# A nanobody against a KEOPS Pcc1-like subunit

The target is the KEOPS complex Pcc1-like subunit from a Thermoprotei archaeon.

Target sequence: MKAEILLYIDKKEQRDIYFKCLTIEYATDPFTQRKIKVFKYDPNIIKIYINMSDVSKLRAIINSYIRLIQVIYTILKLEL

Starting nanobody, numbered sequentially along the chain: QVQLVESGGGSVQAGGSLRLSCAASGTTSSISMFGWFRQAPGKEREGVAALITLVGTTYYADSVKGRFTVSLDNAKNTVYLQMNSLKPEDTALYYCAATNKILINWGPKALYDYWGQGTQVTVSA

A model of the two together, with the target as the first chain:
């Protein structure tokens, strides 16, 4: 089961903040590294690729990323 | 491989309601997200609402929040846009679109691979 999440962020500085937040678990979990890949493309794109064998786990991971993205948006909106 | 057919457009007075439908056929299992877009004469096509199929998350433009509701009937492969408290500024050609990607909000229209022909909504004062 595969899913691809694409983020377009207007400002590169904000895009880099999203990338940092979205990759924090990446460095500490080898199983996450095999199933989830996060890429950044200059100046304004992040791609999250998810490959899971279980639909329930795929839904949970998608929901977790959507919620985290919303939290980051809220934090950045307060700074503006 | 995916075909989208909109229906339900028409004329209505301000304050009225319409329900748009978008029937999807073909390889519909590849669809990750539906978007509703609209285009008024002389203006650019704009995002209105979107729905992520697998998780049911919805997004709305600020101009339609609280008035419009997007929903999906999986059994019929049909996406709906319920439009309440309609205003003259809602007058536009409404398009259903689909993509195999999950986008935040409706995302760039260029990422939508499939589009309907559009259905006209006209709201008179």
């Amino acid at each position: 089961m595969k899913a691809e999440i694409l983020l377009y962020i207007d400002k590169k500085e904000q895009r880099d903040i999203y990338f940092k937040c979205l990759t924090i678990e990446y460095a500490t979990d080898p199983f996450t590294q095999r199933k989830i890949k996060v890429f950044k493309y200059d100046p304004n794109i992040i791609k999250i690729y998810i490959n899971m064998s279980d639909v329930s786990k795929l839904r949970a991971i998608i929901n977790s990323y959507i919620r985290l993205i919303q939290v980051i948006y809220t934090i950045l909106k307060l700074e503006l | 491989q995916v075909q989208l057919v909109e229906s339900g457009g028409g004329s209505v007075q301000a304050g009225g309601s319409l329900r748009l439908s978008c029937a999807a056929s073909g390889t519909t299992s590849s669809i990750s997200m539906f978007g509703w877009f609209r285009q008024a004469p002389g203006k650019e096509r704009e995002g209105v609402a979107a729905l992520i199929t697998l998780v049911g998350t919805t997004y709305y433009a600020d101009s339609v929040k609280g008035r419009f509701t997007v929903s999906l009937d999986n059994a019929k492969n049909t996406v709906y846009l319920q439009m309440n408290s309609l205003k003259p500024e809602d007058t536009a050609l409404y398009y259903c679109a689909a993509t195999n990607k999950i986008l935040i909000n409706w995302g760039p229209k260029a990422l939508y691979d499939y589009w309907g022909q559009g259905t006209q909504v006209t709201v008179s004062a």

All structures and binding effects here are computed predictions, not measurements.

## CDR3 along the strand, CDR2 against the helix

Step 1 is Y59M+I102M, and this binder should bind far less avidly than its parent, the starting design. In the parent, binder Y59 only grazes target I66, while I102 in CDR3 makes backbone hydrogen bonds with target strand residues E4 and L6 and rests against I5 and I62. The variant cannot be placed reliably. Losing the strand-friendly branched side chain at 102 is a plausible cause, but the mutations are not separated.

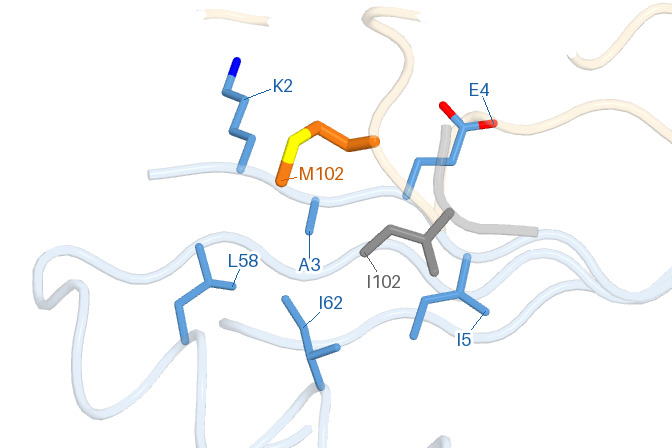
I102M overlaid on the parent's pose near target E4, I5 and I62, with the old side chain gray, the new one orange and target residues blue. The close-ups each come from a single predicted structure, whose polar contacts are dashed; the text follows the consensus of the predictions, so the two can differ.

With I102L+I104V in step 2, the predicted hold on the target loosens sharply. Binder I104 normally lies against target L7 and I69, linking strand and helix as I102 does. The variant has no dependable pose despite staying hydrophobic, which suggests that shape matters at one or both positions.

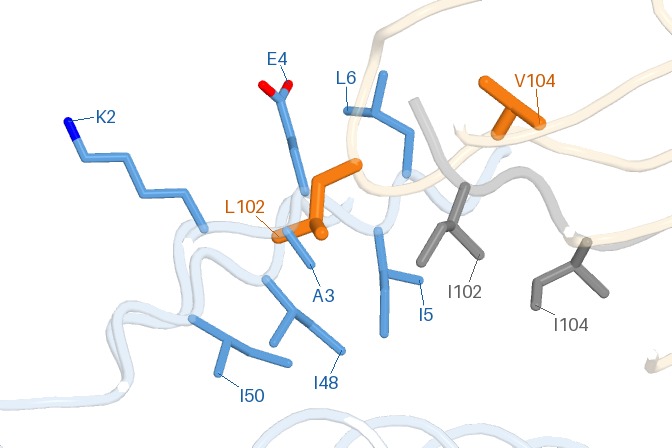
I102L and I104V overlaid on the parent's pose, with target E4, I5 and L6.

In predicted binding, step 3, T57I+L103G, is a move backward. Binder residue 57 touches target I66 before and after, but glycine gives up most of L103's contact with target L6. That loss, or a floppier backbone between the isoleucines, may explain the result.

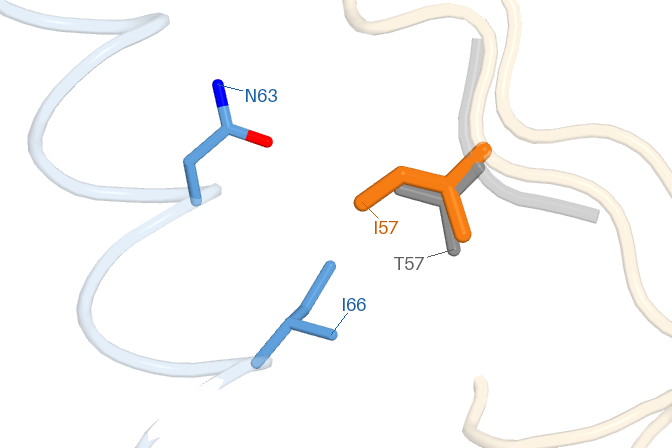
T57I beside target N63 and I66.

For step 4, V55R+Y59N, the modelled interface binds far worse. Binder V55 in CDR2 nestles against target R59, I62 and N63, and Y59 skims I66. No trustworthy pose remains. A long, positive side chain beside target R59 seems a poor fit, although Y59N could contribute.

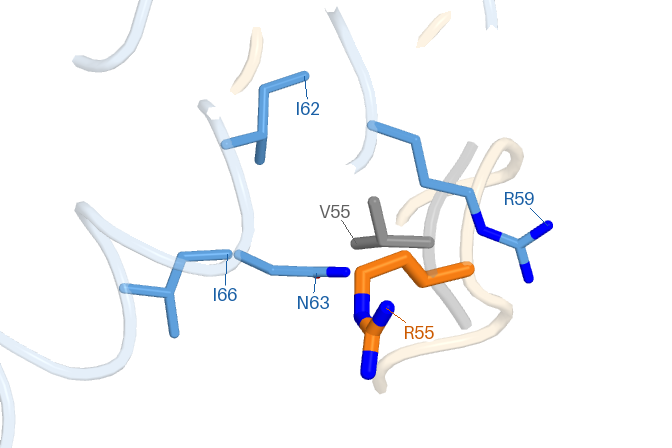
V55R with target R59, I62, N63 and I66.

## The strand surface around target Y8

The binder with F34Y+L111F, step 5, should bind more avidly than the parent. Binder residue 34 makes no lasting target contact in either form. L111 touched only target Y8, whereas F111 also covers L6. A broad aromatic ring plausibly suits these neighboring side chains, though an indirect effect of F34Y is possible. This design becomes the parent.

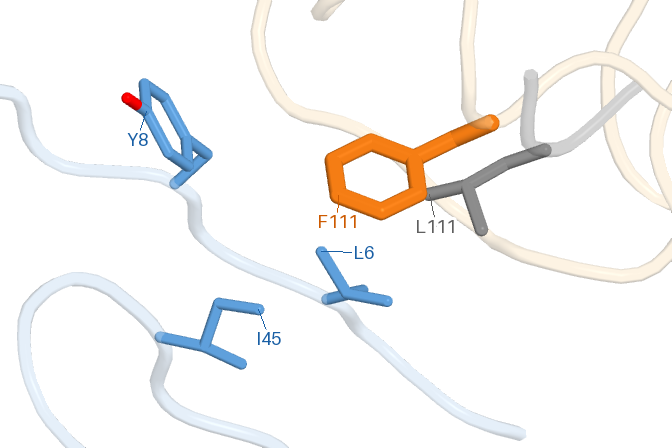
L111F with target L6, Y8 and I45.

With K101Y+I104L in step 6, the computed hold loosens greatly. Binder K101 lay along target E4 and L6, and I104 against L7 and I69, but the variant's placement is uncertain. Tyrosine removes a positive charge near an acidic residue, and leucine moves the side-chain branch, so either could be responsible.

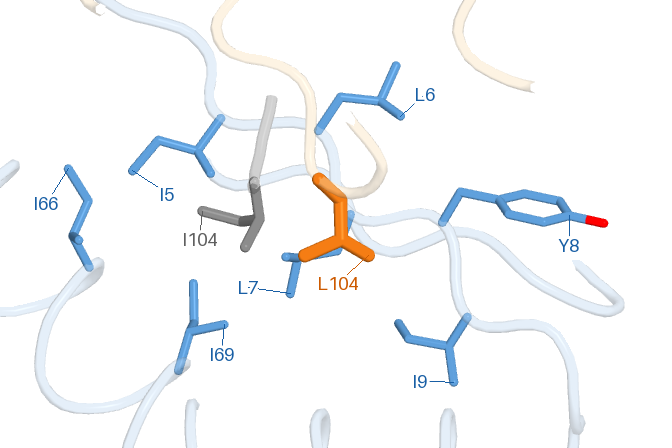
I104L overlaid on the parent's pose, with target I5, L7, I66 and I69.

Step 7, M33Q+A110R, is a predicted improvement over the parent. Neither binder position had a steady target contact. Q33 still has none, R110 brushes target Y8, and binder F111 now also reaches target I45. These small changes hint at a better-seated loop without fully explaining the gain. Both mutations are carried forward.

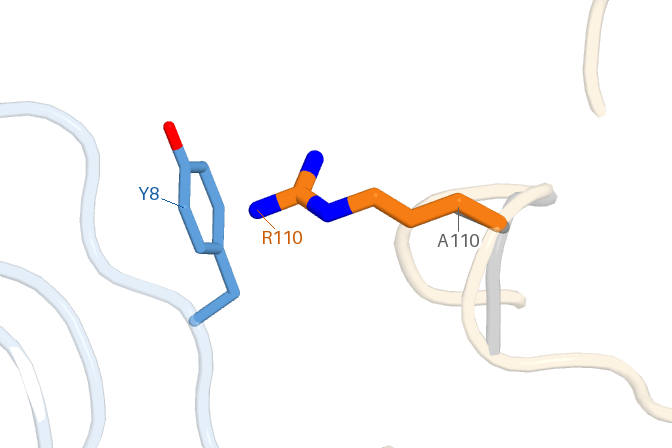
A110R near target Y8.

## Between strand and helix, and the flanking contacts

For I104H+F111Y, step 8, the interface is expected to bind worse. Binder I104 touched target I5, L7 and I69, while histidine leaves the strand and meets I69 and Y73. Binder Y111 keeps target L6 but loses Y8 and I45. Both mutations add polarity where the parent makes hydrophobic contacts, a likely cost.

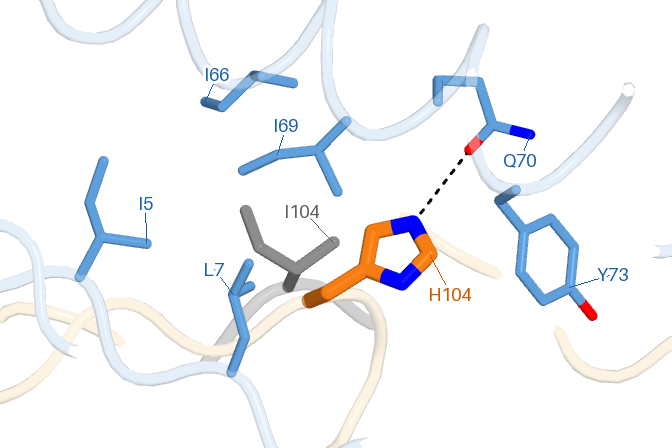
I104H among target I5, L7, I69 and Y73.

The binder with L54F+F111N, step 9, should bind much less avidly. F54 keeps the leucine's contacts with target L58, R59 and I62, including the backbone hydrogen bond to R59, and adds target M1 and V55. Binder N111 touches and hydrogen-bonds to target Y8 but abandons L6 and I45, while binder I104 gains a backbone bond to L6. The additions apparently cannot offset the lost ring at 111, or possibly crowding at 54.

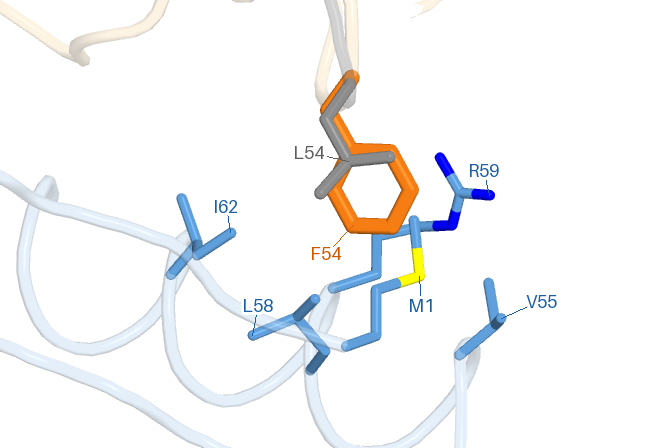
L54F with target M1, V55, L58, R59 and I62.

With T57W+I104M in step 10, the predicted hold loosens. Binder W57 adds target Q70 to its I66 contact, and M104 trades target I5 for I66 while keeping L7 and I69. Binder L54 also loses its packing against target L58 and R59, suggesting that the new side chains displace CDR2.

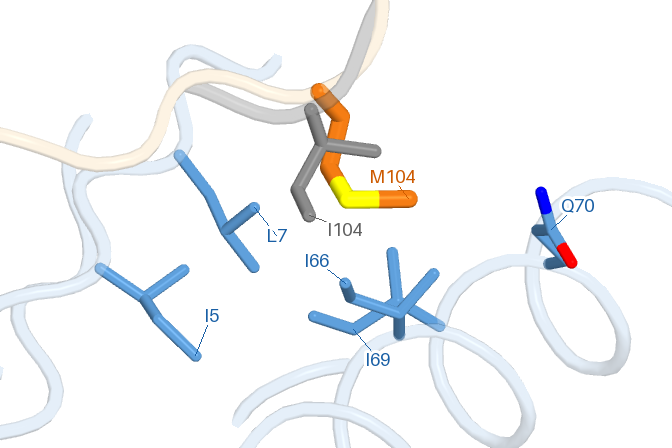
I104M with target I5, L7, I66 and I69.

Step 11, T57F+L103I, is neither a clear gain nor a clear loss in predicted binding. Binder F57 touches target I66 and adds Q70, and I103 keeps the leucine's contact with target L6. Binder I104 gains backbone hydrogen bonds with target L6 and Y8, and binder N105 bonds to the Y8 backbone. Why these bring no benefit is unclear, and the parent stays.

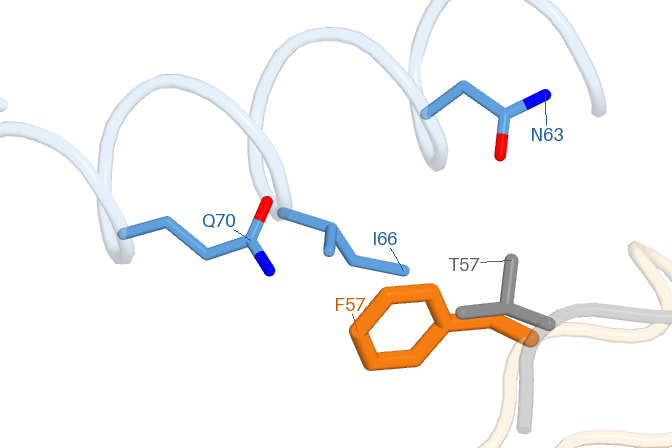
T57F beside target N63, I66 and Q70.

For L54A+I102V in step 12, the modelled interface binds much worse, and no reliable pose emerges. Binder L54 covered target L58, R59 and I62, and I102 met I62 from the strand side. Shortening both probably leaves this hydrophobic patch underfilled.

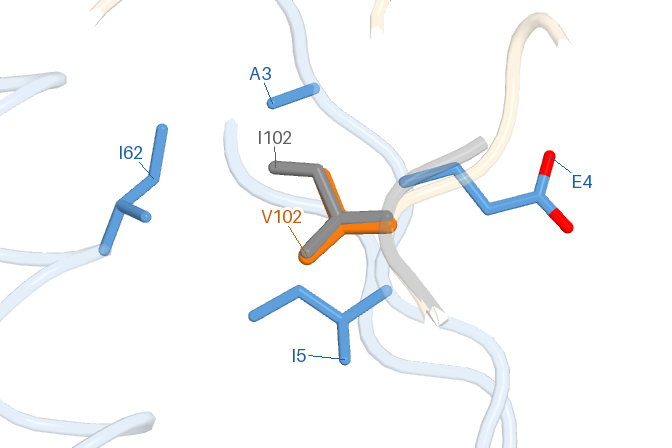
I102V overlaid on the parent's pose, with target A3, E4, I5 and I62.

## The helix face around target I62 and the adjoining strand

The binder with V55Q+Y59W, step 13, should bind far less avidly than the parent. Binder Q55 keeps target R59 and hydrogen-bonds to N63, but loses the valine's contact with I62. Binder residue 59 shifts its glancing touch from target I66 to Q70. The polar bond may be a poor exchange for a snug nonpolar fit.

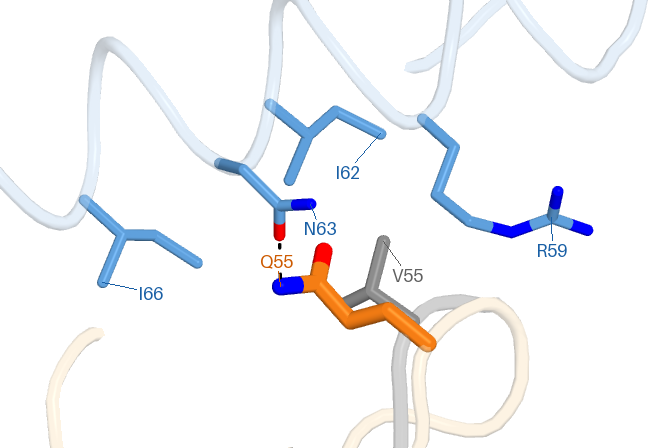
V55Q with target R59, I62, N63 and I66.

With V55M+F111W in step 14, the computed hold loosens dramatically. Binder M55 keeps target R59 and I62 but loses N63, while W111 adds target L7 to L6, Y8 and I45. The contacts do not account for so large a drop, though either larger side chain might fit awkwardly.

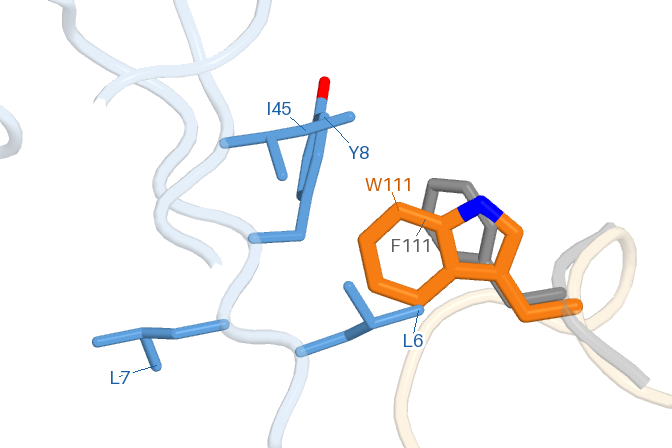
F111W with target L6, L7, Y8 and I45.

Step 15, I102E+F111R, is a major setback in predicted binding. Binder I102 sat against target I5 and I62, and F111 across L6, Y8 and I45. The variant has no credible pose, probably because burying charges against these largely nonpolar surfaces is costly.

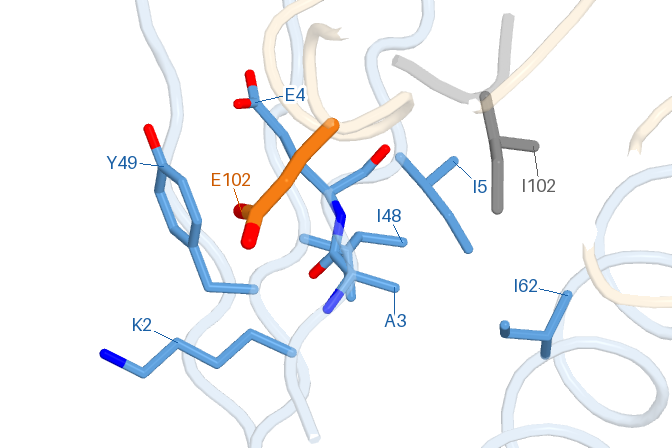
I102E overlaid on the parent's pose, with target E4, I5 and I62.

For T99S+P108I, step 16, the interface is predicted to bind better. Binder residue 99 makes no steady target contact either way, and I108 touches target Y8 more lightly than proline did. Binder F111 loses target I45, but I104 gains a backbone hydrogen bond with L6, and N105 leans on Y8 and bonds to its backbone. CDR3 may be settling more fully along the strand, although similar bonds brought no gain in step 11. This design becomes the parent.

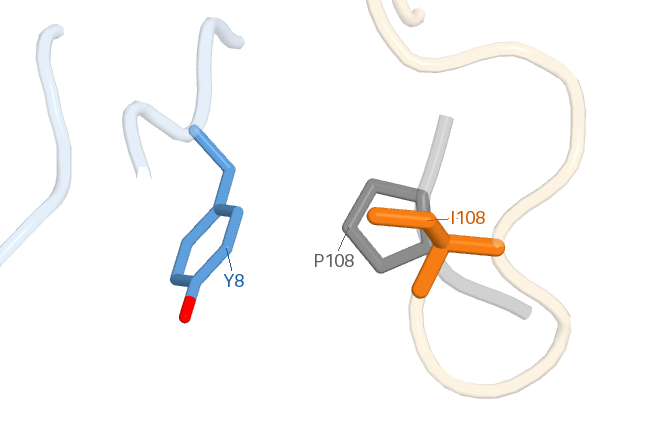
P108I beside target Y8.

The binder with V55E+I104W, step 17, should bind much less avidly. Binder V55 fitted against target R59, I62 and N63, while I104 touched I5, L7 and I69 and bonded to the L6 backbone. The variant cannot be positioned with confidence. Glutamate might be expected to pair with R59, but its charge near I62, or tryptophan's bulk, probably outweighs any attraction.

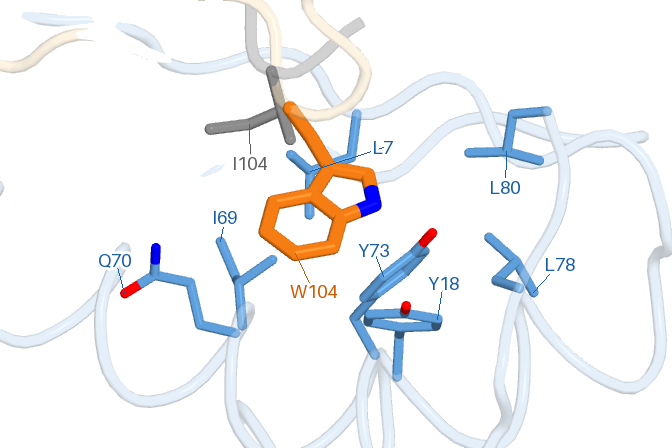
I104W with target L7, I69, Q70 and Y73.

## What this target wants

The best design comes from step 16 and carries M33Q+F34Y+T99S+P108I+A110R+L111F. It is predicted to bind far better than the starting nanobody, with a confidently modelled interface.

Final sequence: QVQLVESGGGSVQAGGSLRLSCAASGTTSSISQYGWFRQAPGKEREGVAALITLVGTTYYADSVKGRFTVSLDNAKNTVYLQMNSLKPEDTALYYCAASNKILINWGIKRFYDYWGQGTQVTVSA

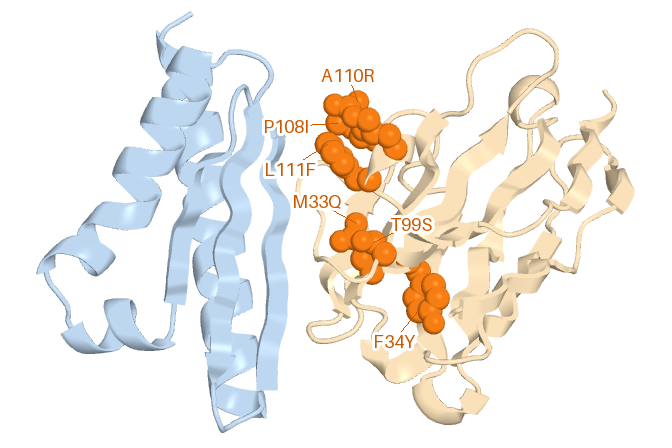
The final complex, with the target pale blue, the binder pale orange and side chains that differ from the start as orange spheres.

The predictions favor a CDR3 whose backbone pairs with the target strand, through binder I102, I104 and N105. They favor isoleucine at 102 and 104, reaching target I5, L7, I62 and I69. Beside these, binder K101 lies along target E4 and L6, and phenylalanine at 111 spans L6 and Y8. In CDR2, the models favor leucine at 54 and compact valine at 55 against the helix around target R59 and I62.

Every variant that changes binder 54, 55, 102 or 104 is predicted to bind worse, even with conservative replacements, as is every one that replaces F111. Since mutations always come in pairs, individual blame remains an inference. The predictions argue against charge, polarity or extra bulk at these positions, and against counting on an added contact alone. They favor keeping this hydrophobic core while varying the residues around it.